# Side-chain requirements for a minibinder against polyribonucleotide nucleotidyltransferase

The target is a Lachnospiraceae polyribonucleotide nucleotidyltransferase, possibly a single domain of it: MMDKAVEYIKTIVTDYQEGQIFQGIVVSIKEFGAFIEFAPGKEGMVHISKIARERINRVEDVLTLGDKVTVVCLGKDKMGRMSFSMKDVAQK

The starting design is a helical minibinder of 84 residues: SPMTPEEARQNSIFLQVADIVLGDDSEAEKTRRLREVVQGASLRDLEGVRKMVKRHALDKHGYADQFALGLRILRELMREKAAQ

The target site combines strand residues, including Lys30, Phe35, Met45, His47, Asp77 and Arg81, with a short helix at Ile48 and loops carrying Glu31, Phe32, Arg55 to Arg58, and Lys78. All structures and binding effects described here come from calculation, with no measurement behind them. Each round makes substitutions in the template, the best binder so far, and is compared with it.

## Round 1

Leucine in place of Ala18, proline in place of Leu22 and arginine in place of Met52 give a large predicted loss. In the template, Ala18 (helix 1) grazes target Phe32, loop residue Leu22 rests against that ring, and Met52 (helix 3) lies against target Glu31. The variant has no reliable pose, so its contacts cannot explain the result.

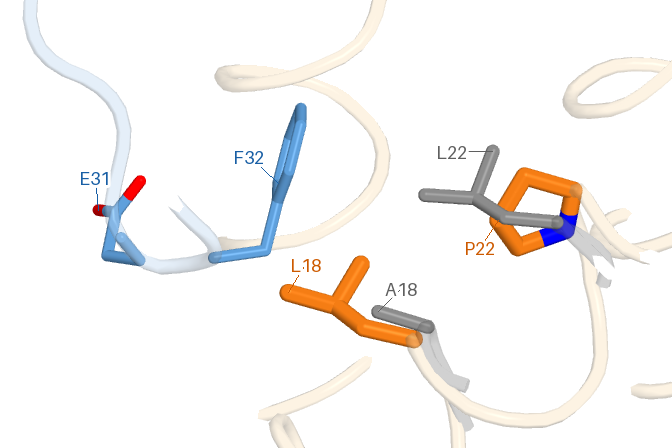
Leu18 and Pro22 overlaid on the template's pose near target Glu31 and Phe32, with old side chains gray, new ones orange and target residues blue. The close-ups each come from a single predicted structure, whose polar contacts are dashed; only those that persist from model to model count as bonds in the text.

## Round 2

Tyrosine in place of His56, proline in place of Tyr63 and leucine in place of Phe67 are strongly disfavored by the calculation. All the original rings, from helix 3, the following loop and helix 4, contact target Phe32. His56 also hydrogen-bonds to target Glu31, and Tyr63 to target Asp77. No dependable complex emerges, perhaps because the aromatic enclosure of Phe32 is disrupted.

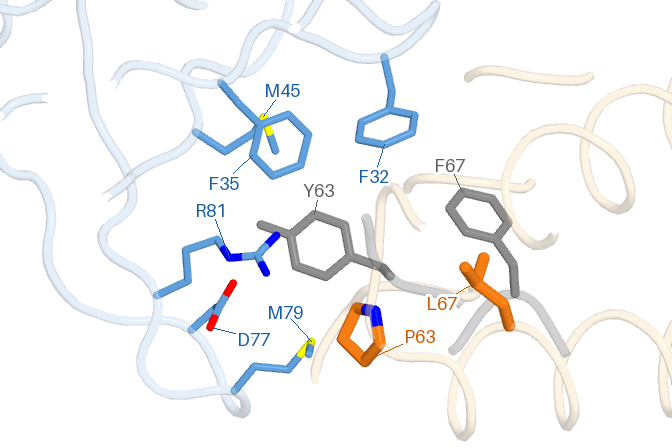
Pro63 and Leu67 overlaid on the template's pose near target Phe32, Phe35 and Asp77.

## Round 3

Proline in place of Leu22 with arginine in place of Met52 brings a large predicted loss. The binder's placement is again uncertain, so Leu18 is not needed for the loss seen in round 1. Either remaining substitution, or their combination, could be responsible.

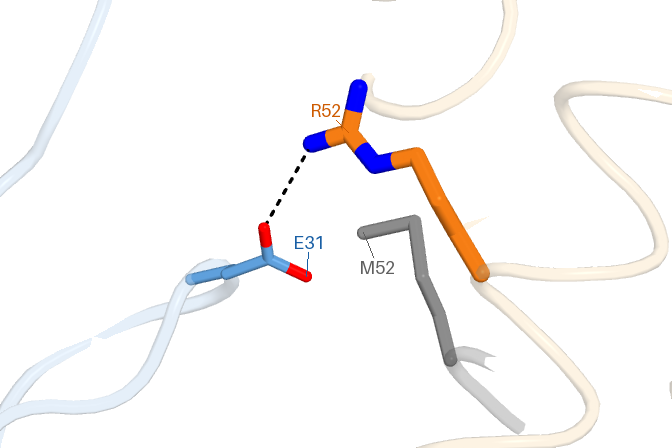
Arginine in place of Met52, beside target Glu31.

## Round 4

Aspartate in place of both Ser12 and Gln66 yields a predicted gain, and the variant becomes the template. In helix 4, Gln66 lies against target Met79, whereas Asp66 forms a salt bridge with target Arg81. In helix 1, Ser12 has no stable partner, and Asp12 just reaches target Arg55. Pairing acids with these arginines plausibly outweighs the hydrogen bonds lost elsewhere, including that from binder Tyr63 to target Asp77.

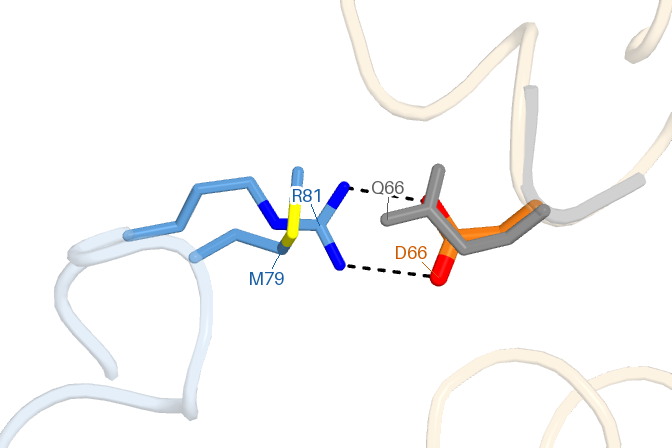
Aspartate in place of Gln66, with target Met79 and Arg81.

## Round 5

The calculation strongly disfavors lysine in place of Leu15, alanine in place of Asp19 and aspartate in place of Tyr63. In the template, Leu15 (helix 1) contacts target Phe32 and Ile48, Asp19 hydrogen-bonds to target His47, and Tyr63 covers target Phe32, Phe35, Met45 and Arg81. Charges probably suit these largely nonpolar surfaces poorly, although no trustworthy pose is available to show it.

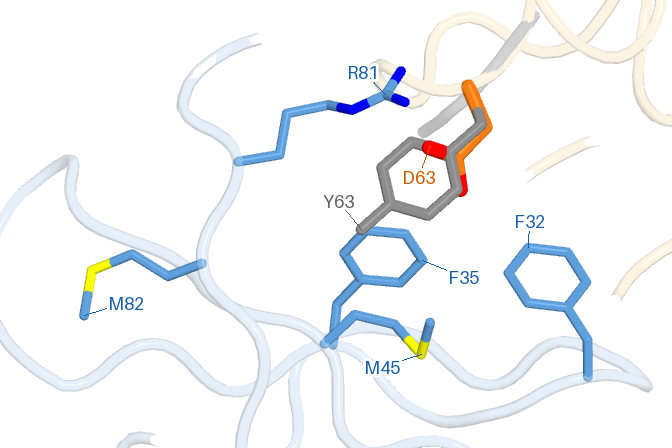
Asp63 overlaid on the template's pose near target Phe32, Phe35, Met45 and Arg81.

## Round 6

Valine in place of binder Lys30, arginine in place of Met52 and proline in place of Gly62 produce a predicted gain, and all are carried forward. Arg52 turns simple packing against target Glu31 into a salt bridge. Where Gly62 only brushes target Phe35, Pro62 sits against the ring and makes a backbone hydrogen bond to target Arg81, possibly also stiffening its loop. Binder position 30, in helix 2, has no lasting contact in either form.

Elsewhere, binder Asn11 gains a hydrogen bond to the backbone of target Asn57, while binder Phe14 and Leu15 leave target Phe32 and binder Asp19 releases target His47. Arg52, present in rounds 1 and 3, is evidently acceptable in this setting.

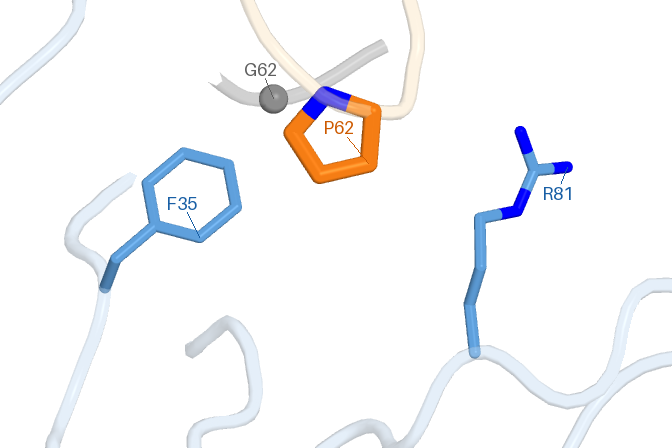
Proline in place of Gly62, with target Phe35 and Arg81.

## Round 7

A large predicted loss follows from isoleucine in place of Pro2, tyrosine in place of Phe14 and tyrosine in place of Arg52. Pro2, near the binder's N-terminus, only skims target Arg58, but Phe14 and Arg52 both engage target Glu31. Tyrosine cannot replace the arginine's charge, a possible cause that stays untested because the complex is not reliably modelled.

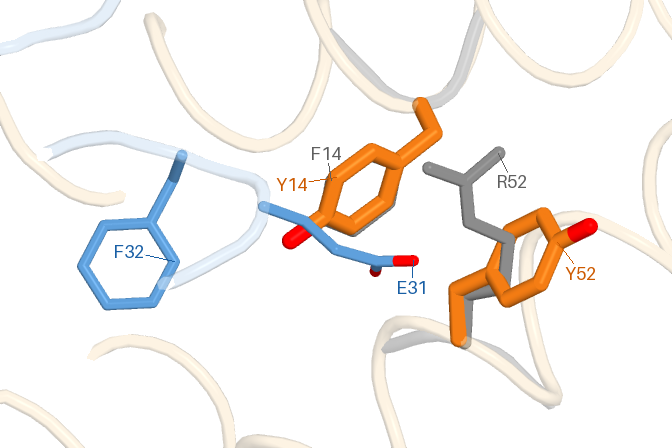
Tyr52 and Tyr14 overlaid on the template's pose near target Glu31 and Phe32.

## Round 8

Asparagine in place of Arg52 and tyrosine in place of Lys60 are heavily disfavored by the calculation. Asn52 retains a hydrogen bond to target Glu31 but gives up the salt bridge. Loop position 60 makes only marginal contact with target Lys30 before and after, while binder His61 gains packing on that lysine. The missing positive charge is the likelier explanation, although it is not tested alone.

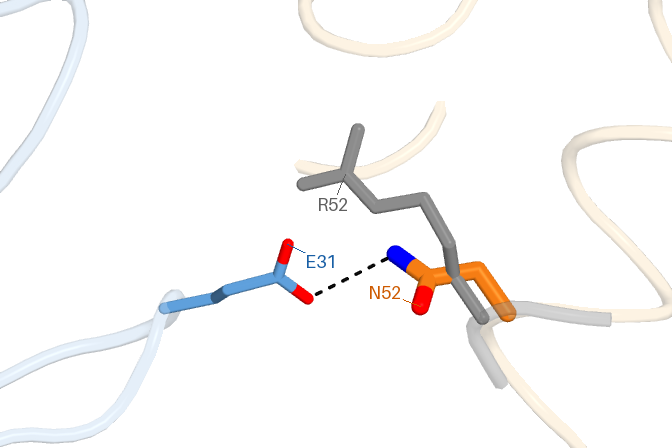
Asparagine in place of Arg52, beside target Glu31.

## Round 9

Leucine in place of Ala18, proline in place of Leu22 and alanine in place of Gly48 are favored by the calculation, giving a new template. Leu18 packs against target Phe32, which alanine hardly reaches, and its backbone hydrogen-bonds to target His47. Pro22 keeps the contact with Phe32 and adds one with His47. Binder position 48 stays out of the interface, though alanine may steady helix 3.

Leu18, Pro22 and Arg52 also occur together in round 1. Their different fate here suggests that they depend on substitutions made since.

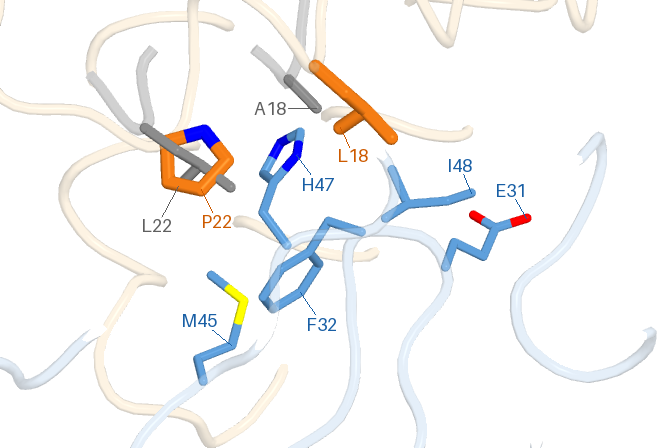
Leu18 and Pro22 among target Glu31, Phe32, Met45, His47 and Ile48.

## Round 10

With alanine in place of Leu18 and lysine in place of both His61 and Asp66, the predicted loss is large. Leu18 and loop residue His61 both touch target Phe32 in the template, and Asp66 pairs with target Arg81. No credible pose remains. Reduced packing and a lysine facing an arginine could each contribute.

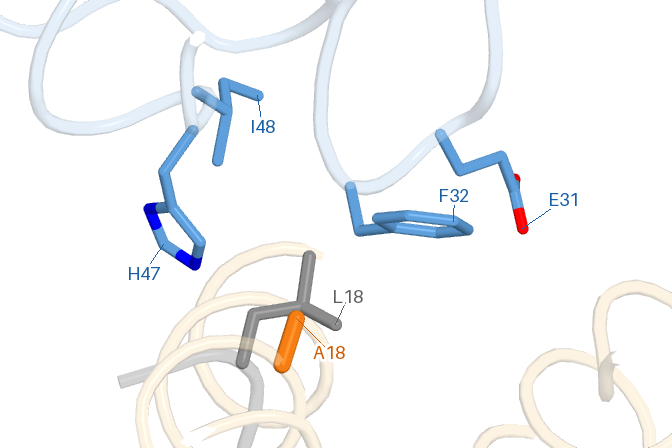
Ala18 overlaid on the template's pose near target Phe32 and His47.

## Round 11

Tyrosine in place of Asp24 and serine in place of Phe67 are sharply disfavored by the calculation. Loop residue Asp24 lies against target Asp77 and Lys78, so replacing it removes a close pairing of negative charges. Serine, however, lacks the ring that Phe67 presents to target Phe32. With the binding mode unresolved, these effects cannot be separated.

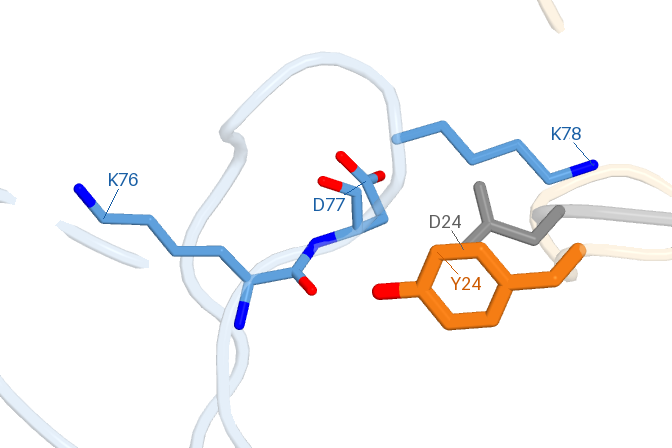
Tyr24 overlaid on the template's pose near target Asp77 and Lys78.

## Round 12

Arginine in place of Phe14, proline in place of Leu18 and tyrosine in place of binder Arg55 cause a large predicted loss. The template uses Phe14 and binder Arg55 (helix 3) to hold target Glu31, by packing and a salt bridge respectively. Tyrosine forfeits that charge, and proline may distort helix 1 where it meets target Phe32 and His47. No well-defined complex is available to check either inference.

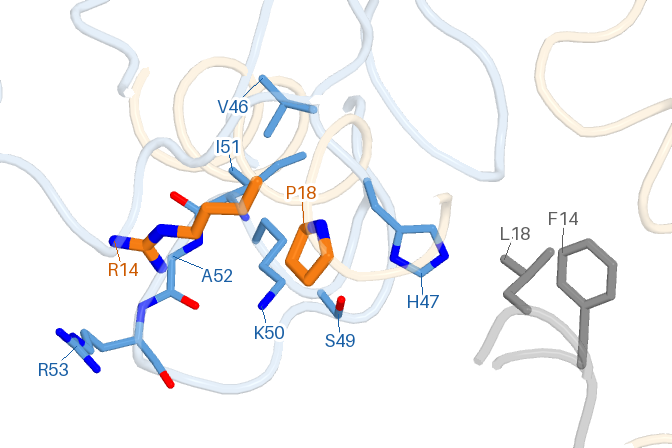
Pro18 and Arg14 overlaid on the template's pose, with target His47, Ser49 and Lys50.

## Round 13

Leucine in place of Phe14 and threonine in place of His61 leave predicted binding essentially unchanged, and the template is retained. Leu14 largely withdraws from target Glu31, while Thr61 keeps contact with target Phe32 and adds Phe35. Binder Pro62 gains packing on target Arg81, and binder Leu15 loses target Ile48. Either both positions are tolerant or the effects cancel.

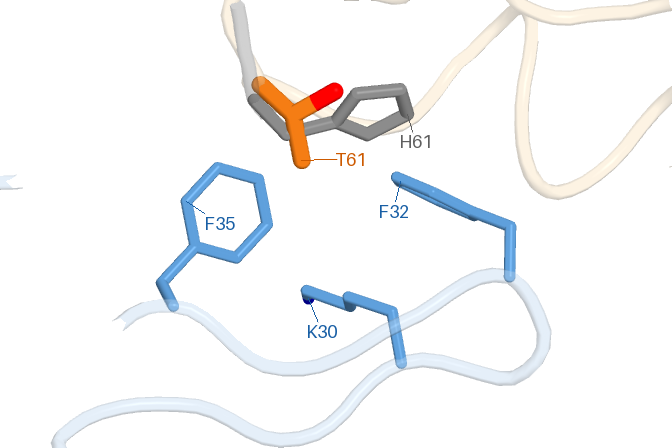
Threonine in place of His61, with target Lys30, Phe32 and Phe35.

## Round 14

Asparagine in place of Pro22 and glycine in place of Asp24 result in a predicted loss. Asn22 hydrogen-bonds to target His47 and still packs against it, but leaves target Phe32, and the backbone bond from binder Leu18 to His47 disappears. Gly24 keeps only a faint contact with target Lys78. Lost packing and a looser loop seem to cost more than the new polar contact returns.

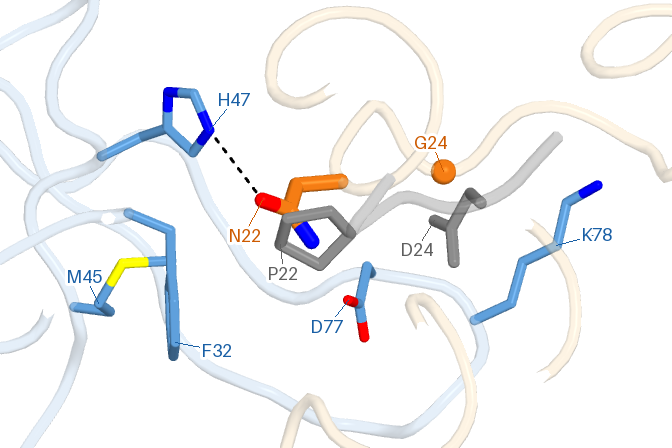
Asn22 and Gly24, with target Phe32, His47, Asp77 and Lys78.

## Round 15

The calculation strongly disfavors leucine in place of Asp12, isoleucine in place of Leu18 and tyrosine in place of Phe67. In the template, Asp12 now forms a salt bridge with target Arg55, which leucine cannot make. The other substitutions look conservative, but a branch near the backbone or an added hydroxyl may fit poorly around target Phe32. The pose is too uncertain to tell.

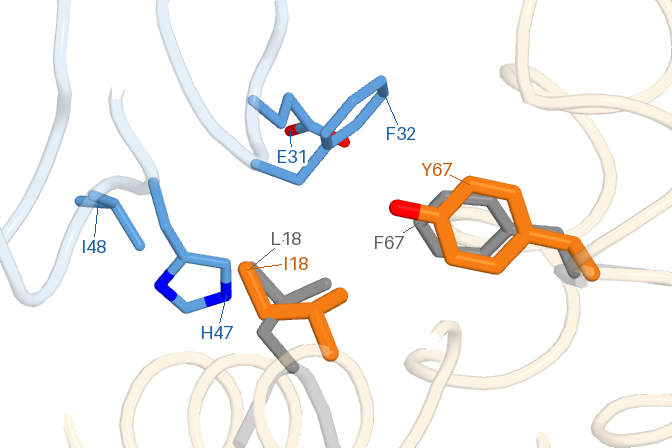
Ile18 and Tyr67 overlaid on the template's pose near target Phe32 and His47.

## Round 16

Tyrosine in place of Asp12, tryptophan in place of Asp24 and phenylalanine in place of His61 lead to a large predicted loss, without a reliable complex. Large aromatic groups replace the acids facing target Arg55 and Lys78, and the histidine beside target Phe32. Lost charge pairing and crowding are both plausible causes.

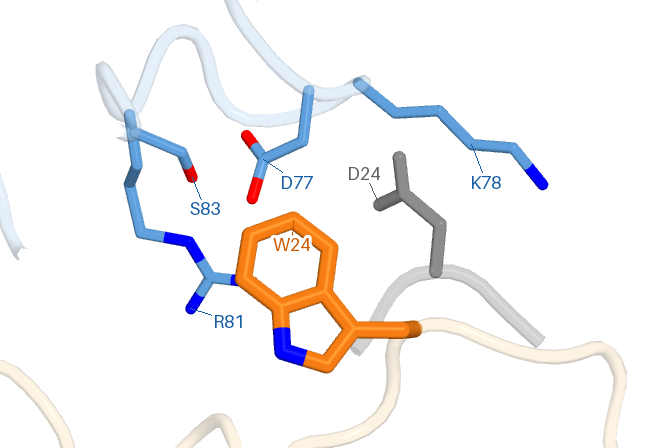
Trp24 overlaid on the template's pose near target Asp77, Lys78 and Arg81.

## The final design and what the target requires

The best design overall is that of round 9: SPMTPEEARQNDIFLQVLDIVPGDDSEAEVTRRLREVVQGASLRDLEAVRKRVKRHALDKHPYADDFALGLRILRELMREKAAQ

It carries Asp12, Leu18, Pro22, Val30, Ala48, Arg52, Pro62 and Asp66. Its predicted gain over the starting design is large, and its interface is modelled with confidence.

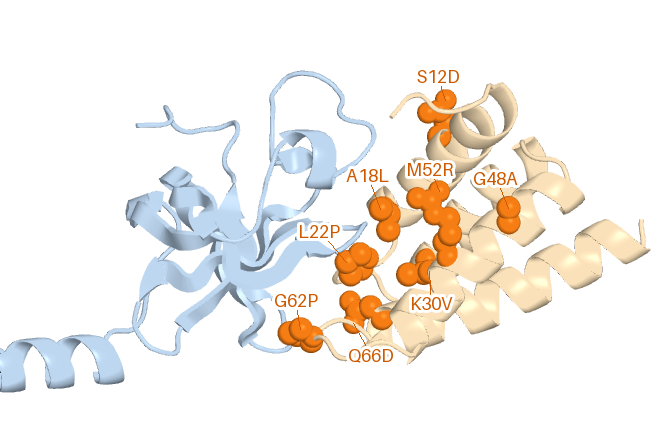
The final complex, with the target pale blue, the binder pale orange and side chains that differ from the start as orange spheres.

The predictions favor enclosing target Phe32 with nonpolar and aromatic side chains, supplied by binder Leu18, Pro22, His56, His61, Tyr63 and Phe67. Binder Pro62 and Tyr63 extend this surface over target Phe35, while binder Leu18 and Pro22 engage target His47. Around this core they favor complementary charges: binder Arg52 and Arg55 for target Glu31, and binder Asp12, Asp59 and Asp66 for target Arg55, Lys30 and Arg81, respectively.

Binder positions 14 and 61 accept leucine and threonine together. The calculation disfavors variants that remove the charge pairs, shrink or add charge to the packing around Phe32, put proline at binder position 18 or 63, or place a bulky ring at binder position 24. Because every substitution is tested alongside others, these preferences describe combinations and may shift with the template.